User: The target is a GAF domain-containing protein from Phyllobacteriaceae.

Target sequence: MTMKLSGHDVDLDEPATVYEDRFTPGLFFSHLSQAIRYVACIPIGKQSGSVSIVSQSGLQFGVAEINVLHDHLLRSRAAKANPTAF

Starting nanobody sequence: QVKLEESGGGSVQAGGSLRLSCAASGHLPRYYDMGWFRQVPGKEREGVARIATRTGVTWYADSVRDRFTISQDNAKNTVYLQMNSLKLEDTAIYYCTLLWLATPENPEPYLVWGQGTQVTVSS

This is the structural model for those sequences.
Amino acid sequence: MTMKLSGHDVDLDEPATVYEDRFTPGLFFSHLSQAIRYVACIPIGKQSGSVSIVSQSGLQFGVAEINVLHDHLLRSRAAKANPTAF
Amino acid sequence: QVKLEESGGGSVQAGGSLRLSCAASGHLPRYYDMGWFRQVPGKEREGVARIATRTGVTWYADSVRDRFTISQDNAKNTVYLQMNSLKLEDTAIYYCTLLWLATPENPEPYLVWGQGTQVTVSS
Repeated sequence: MTMKLSGHDVDLDEPATVYEDRFTPGLFFSHLSQAIRYVACIPIGKQSGSVSIVSQSGLQFGVAEINVLHDHLLRSRAAKANPTAF
Repeated sequence: QVKLEESGGGSVQAGGSLRLSCAASGHLPRYYDMGWFRQVPGKEREGVARIATRTGVTWYADSVRDRFTISQDNAKNTVYLQMNSLKLEDTAIYYCTLLWLATPENPEPYLVWGQGTQVTVSS
């Protein structure tokens, strides 16, 4: 599944790594969508302001981009759950 | 069973340059990044620079940004730290680090450390 963000094609199925801080070990996910959901589930009081996701293709996503991508994932799931809806 | 071999440390006057090298060998994991930490005696180790070896994406501590550059030669499993415009406060033991990434199958990441190389900056 792909979408555009800031003029880039984003492949939500490619591998990606979550970096909760610049110098802590990362957490690898087989799919960027999984990495996005993981970060979105971190309680706001526990989330580092420097959290980022790096896709295998080399795109970097900060908190603002992760929130946009997560909103897209939520709308995509809602559309699939109600195929007869607009 | 991962080994890290640092080289390139030494003494230099303020404003000078040094280049550190770190070669990784042994049973390298499938998913890892490499980087550099440093330690001043009596203080905790701090991150300096990191490179995601699969993507080439880099990170730097704010104190070294625009002065230090991390790079890699994937054919040699080697990373380099070019240190320019060195300051007295850059004096430290520099440690090469290999960072094993966590995965769903192996959720506990860990770091492998080199033996450290001394960098001394004098006025």

All structures and effects discussed here are model predictions, untested by experiment.

Numbering each chain sequentially, what does the replacement L111V in the binder's CDR3 do?

Model: Predicted affinity is about the same. Leucine rests against target P25, while the shorter valine only grazes it, so close packing here seems dispensable. The starting design remains the parent sequence, on which the next trial builds.

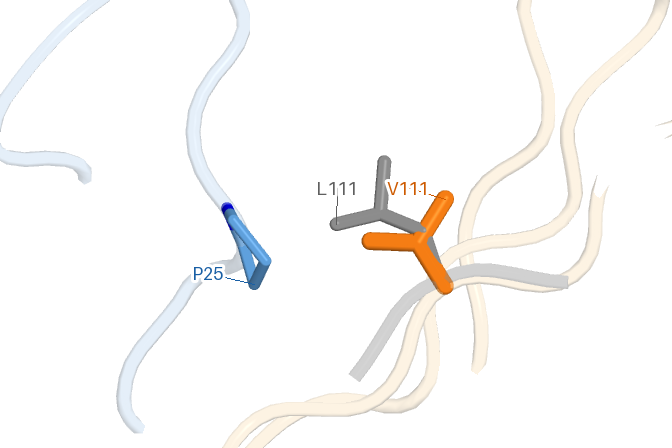
L111V beside target P25, with the old side chain gray, the new one orange and the target blue. The close-ups each come from a single predicted structure, whose polar contacts are dashed; the description keeps to bonds found in a majority of the models.

User: What about R50T in CDR2?

Model: R50T is predicted to diminish binding sharply. Arginine lies against target Y19 and F23 and hydrogen-bonds to the backbone of target R22 and T24. Threonine is probably too short to do either job, and no reliable complex emerges. The binder keeps R50.

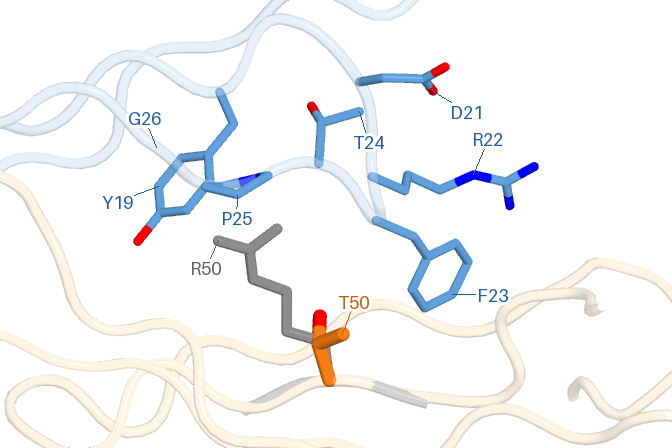
R50T overlaid on the parent pose, near target Y19, R22, F23 and T24.

User: How does Y31R in CDR1 fare?

Model: It ranks higher and becomes the parent sequence. Both side chains pack against target F28, so the contacts alone don't explain the gain. Arginine's positive charge may interact favorably with the aromatic ring.

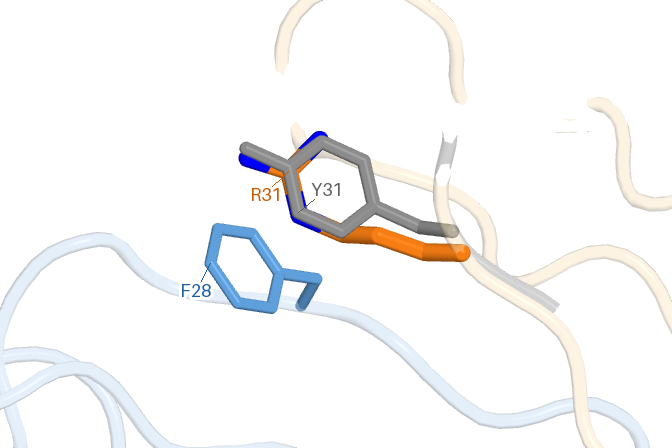
Y31R next to target F28.

User: And P104I in CDR3?

Model: The predicted effect is strongly negative, so proline stays. It sits against target F29 in the parent sequence, whereas the isoleucine variant cannot be placed with confidence. Proline restricts the backbone and may hold the loop in a shape that fits.

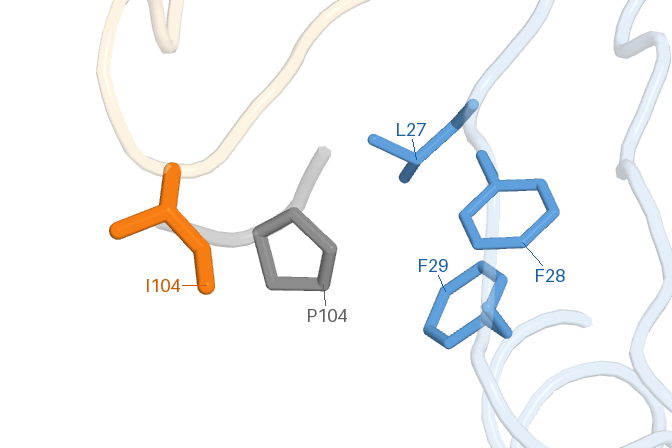
P104I superimposed on the parent pose, beside target L27, F28 and F29.

User: What does P104L do at the same position?

Model: It also ranks far lower and is dropped. Proline's contact with target F29 again gives way to an uncertain pose, suggesting that hydrophobicity cannot substitute for its ring.

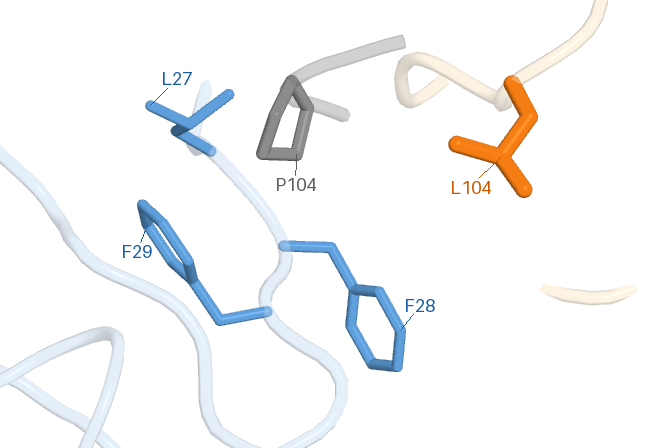
P104L on the parent pose, with target L27, F28 and F29.

User: What happens with V57K in CDR2?

Model: The variant is much less likely to bind, by the model. Valine makes a hydrophobic contact with target V54, and with lysine the binder finds no dependable position. A long, charged side chain probably suits this spot poorly, and valine is retained.

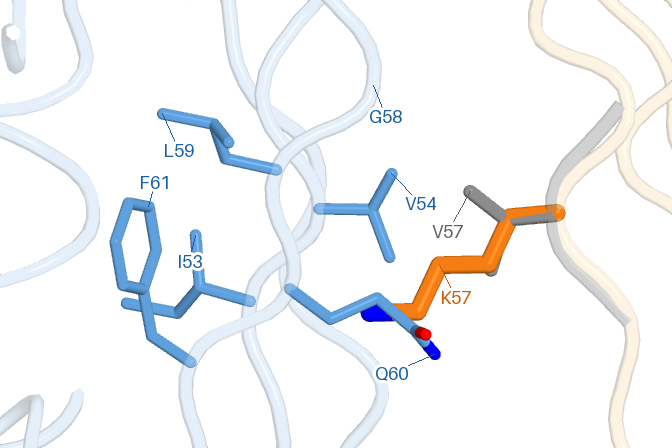
V57K laid onto the parent pose, near target V54, G58 and Q60.

User: How about L99I in CDR3?

Model: Predicted affinity is far lower, so leucine remains. It only brushes target F23, T24 and P25, yet its isomer leaves the complex poorly defined. Such light contacts don't explain the loss, though branching nearer the backbone might disturb the base of the loop.

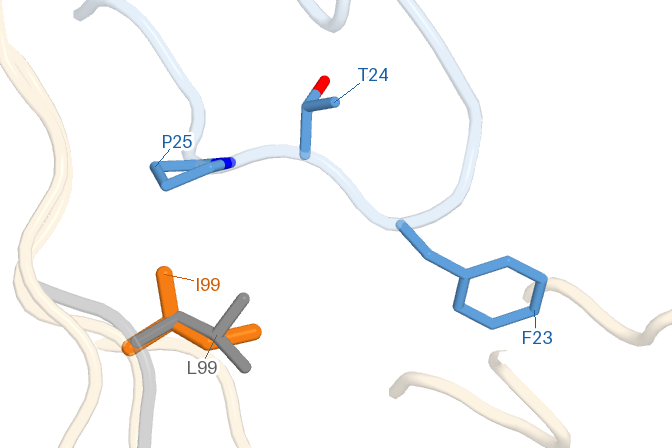
L99I on the parent pose, facing target F23, T24 and P25.

User: What comes of D33V in CDR1?

Model: D33V is predicted to diminish binding greatly and is discarded. Aspartate both touches and hydrogen-bonds to target Y19. Valine's side chain cannot make that bond, which may be why no convincing pose appears.

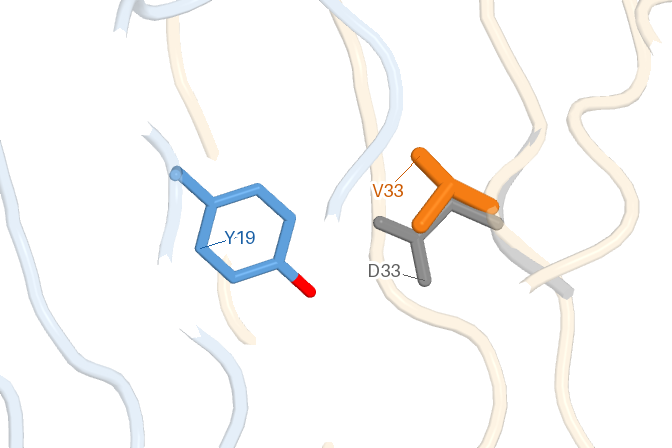
D33V overlaid on the parent pose beside target Y19.

User: The next trial pairs T55N in CDR2 with P109V in CDR3. What is the result?

Model: The pair ranks far lower, and neither is kept. Binder T55 nestles against target V54, Q56 and G58, while binder P109 meets target P25. The variant has no trustworthy placement, and either replacement or both could be responsible.

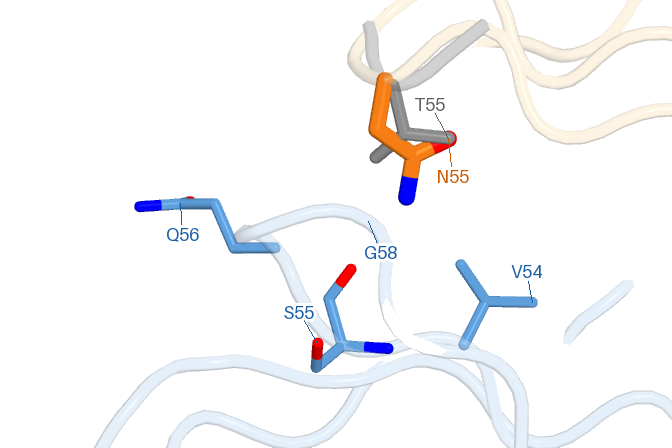
T55N on the parent pose, with target V54, S55, Q56 and G58.

User: What about P107R with E108R, both in CDR3?

Model: Together they are predicted to boost binding, and both enter the parent sequence. Neither old residue touches the target consistently. Binder R107 now leans on target L27, while binder R108 still has no stable partner. The added packing may help, as may the altered charge or loop flexibility, but this trial cannot separate the two replacements.

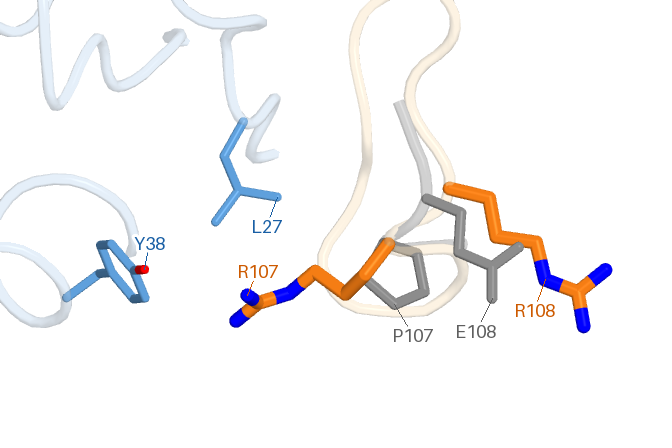
P107R and E108R, with target L27 and Y38.

User: How does R50F in CDR2 compare?

Model: Its predicted effect is heavily negative, so arginine stays. Phenylalanine could in principle pack with target Y19 and F23, but the pose becomes unreliable. Like threonine, it cannot reproduce arginine's hydrogen bonds to the backbone of target R22 and T24, which suggests that these matter.

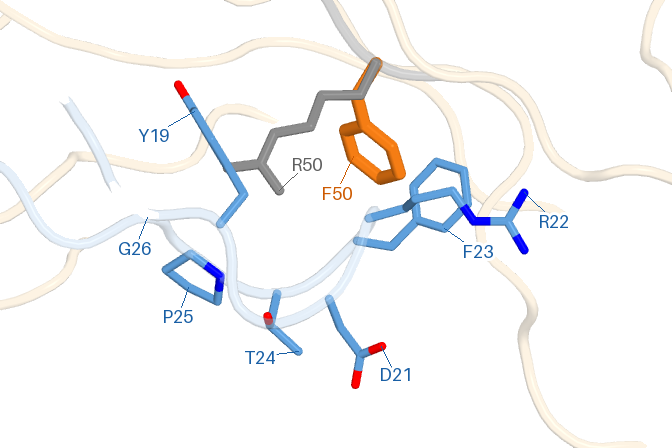
R50F superimposed on the parent pose, near target Y19, R22, F23 and T24.

User: And D33E in CDR1 combined with T103V in CDR3?

Model: Predicted affinity is much lower, and the parent sequence stands. Binder D33 hydrogen-bonds to target Y19 and binder T103 contacts target F28, but the variant has no clear binding arrangement. Glutamate may be too long, or threonine's hydroxyl may be missed; the two effects are not separated.

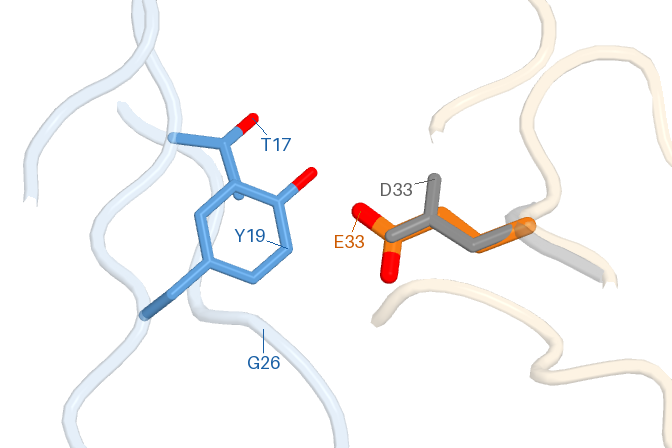
D33E on the parent pose, with target T17, Y19 and G26.

User: What does P109F in CDR3 do alone?

Model: It makes the nanobody far less likely to bind, by the model, and is set aside. Proline lies against target P25, whereas phenylalanine leaves the placement uncertain. The site probably favors a compact, rigid residue, which would also fit the trial containing P109V.

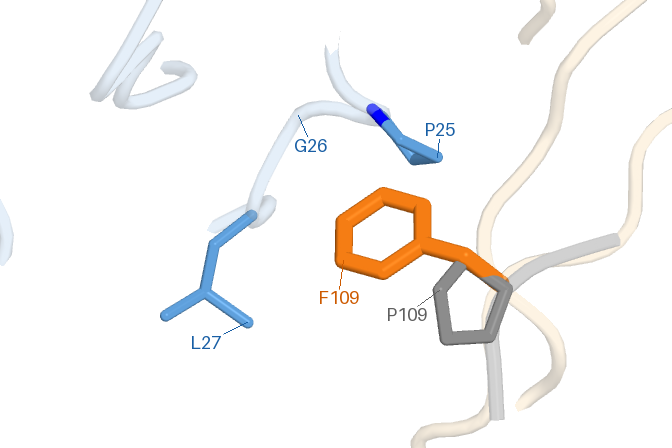
P109F laid onto the parent pose, beside target P25, G26 and L27.

User: What about R54G in CDR2?

Model: The predicted effect is roughly neutral, and the parent sequence is unchanged. Arginine hydrogen-bonds to target Q56 in the starting design but by now only skims it. Glycine makes no lasting contact, so this interaction appears to contribute little.

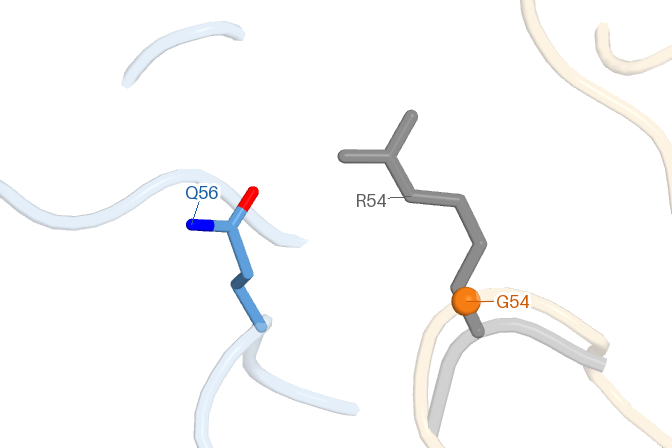
R54G near target Q56.

User: Back in CDR1, how does R31F do?

Model: It ranks lower, so arginine is retained. Phenylalanine still packs against target F28, as arginine does. With both tyrosine and phenylalanine trailing arginine, a flexible cation seems a better partner for that ring than another aromatic.

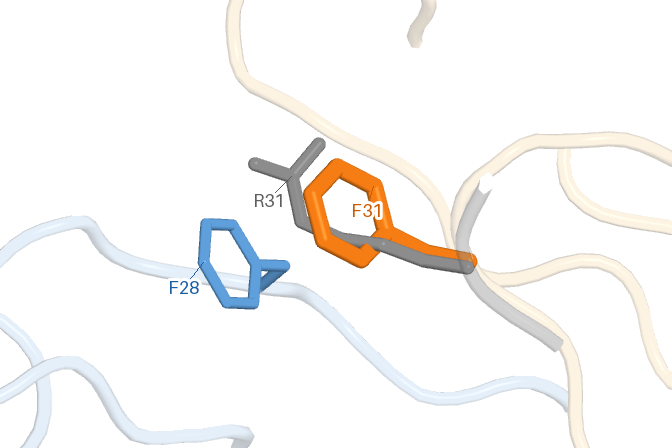
R31F beside target F28.

User: What is the effect of W100K in CDR3?

Model: Predicted affinity is higher, and this variant becomes the parent sequence. Both tryptophan and lysine hardly reach target P25, but neighboring binder L99 now packs against target T24. The benefit may be indirect, with the loop settling differently once the bulky ring is gone.

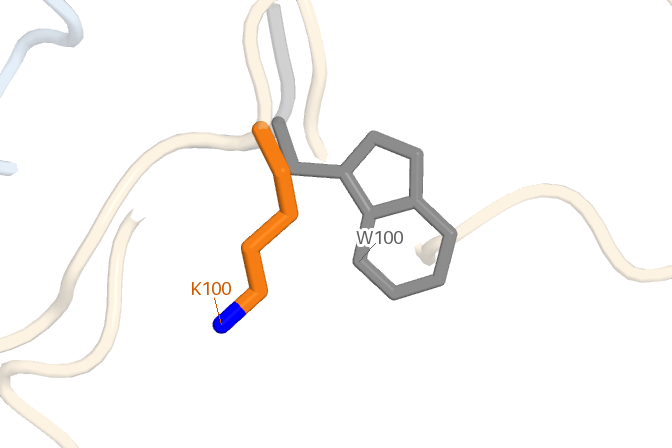
W100K, with no target residue close enough to be drawn.

User: How about L99I together with P109I in CDR3?

Model: They are predicted to diminish binding severely, and neither carries forward. Binder L99 and P109 rest on target T24 and P25, respectively, and the variant yields no credible pose. L99I alone ranks far lower in its earlier trial, so the share due to P109I is unknown.

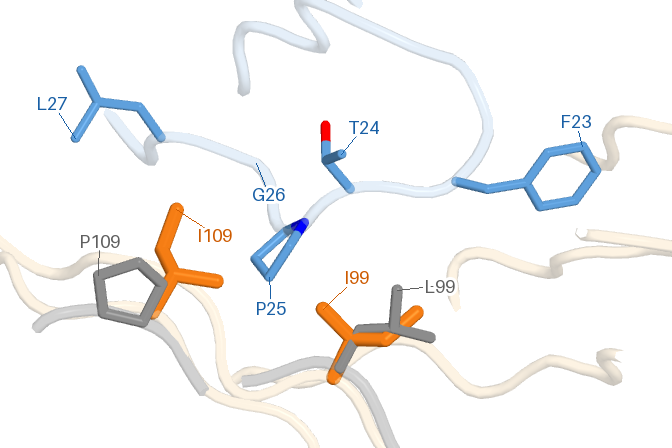
L99I and P109I on the parent pose, along target F23 through L27.

User: And L101R with P104L, also in CDR3?

Model: This pair ranks far lower and is not adopted. Binder L101 lies over target G26 and binder P104 against target F29, while the variant's position is unresolved. P104L is already strongly unfavorable alone, so little can be concluded about L101R.

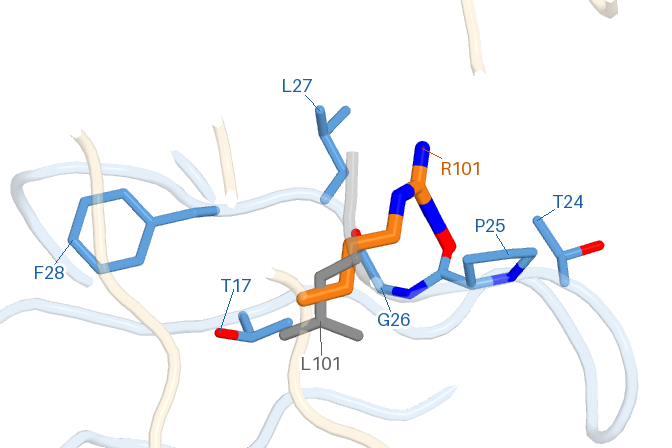
L101R with target T17 and T24 through F28.

User: Which design is best overall, and what does this target want from a binder?

Model: The best carries Y31R, W100K, P107R and E108R. It ranks far higher than the start, and its interface is predicted with moderate confidence.

Final sequence: QVKLEESGGGSVQAGGSLRLSCAASGHLPRRYDMGWFRQVPGKEREGVARIATRTGVTWYADSVRDRFTISQDNAKNTVYLQMNSLKLEDTAIYYCTLLKLATPENRRPYLVWGQGTQVTVSS

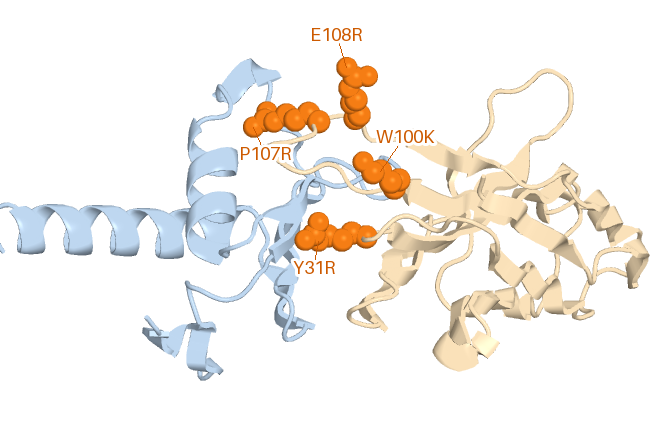
The final complex, with the target pale blue, the binder pale orange and side chains that differ from the start as orange spheres.

The predictions favor well-placed polar groups around target Y19 and the loop from R22 to T24. Binder D33 and R50 supply hydrogen bonds there. Binder F37 and W59 add aromatic packing, while the Y60 backbone and a D62 salt bridge hold target R22, though no trial varies those four.

Along target T24 to F29, the predictions favor a CDR3 that keeps leucine at 99 and prolines at 104 and 109, with binder A102 forming backbone hydrogen bonds to target G26 and F28. They also prefer arginine at binder position 31, lysine over tryptophan at 100, and the arginine pair at 107 and 108.

Positive charge is not favored everywhere: against target V54, binder position 57 does much better with valine than lysine. By the model, the other things to avoid are removing the hydrogen-bonding groups at binder positions 33 and 50, putting larger hydrophobic residues in place of the two prolines, and using isoleucine at 99. Positions 54 and 111 appear to tolerate the smaller residues tried.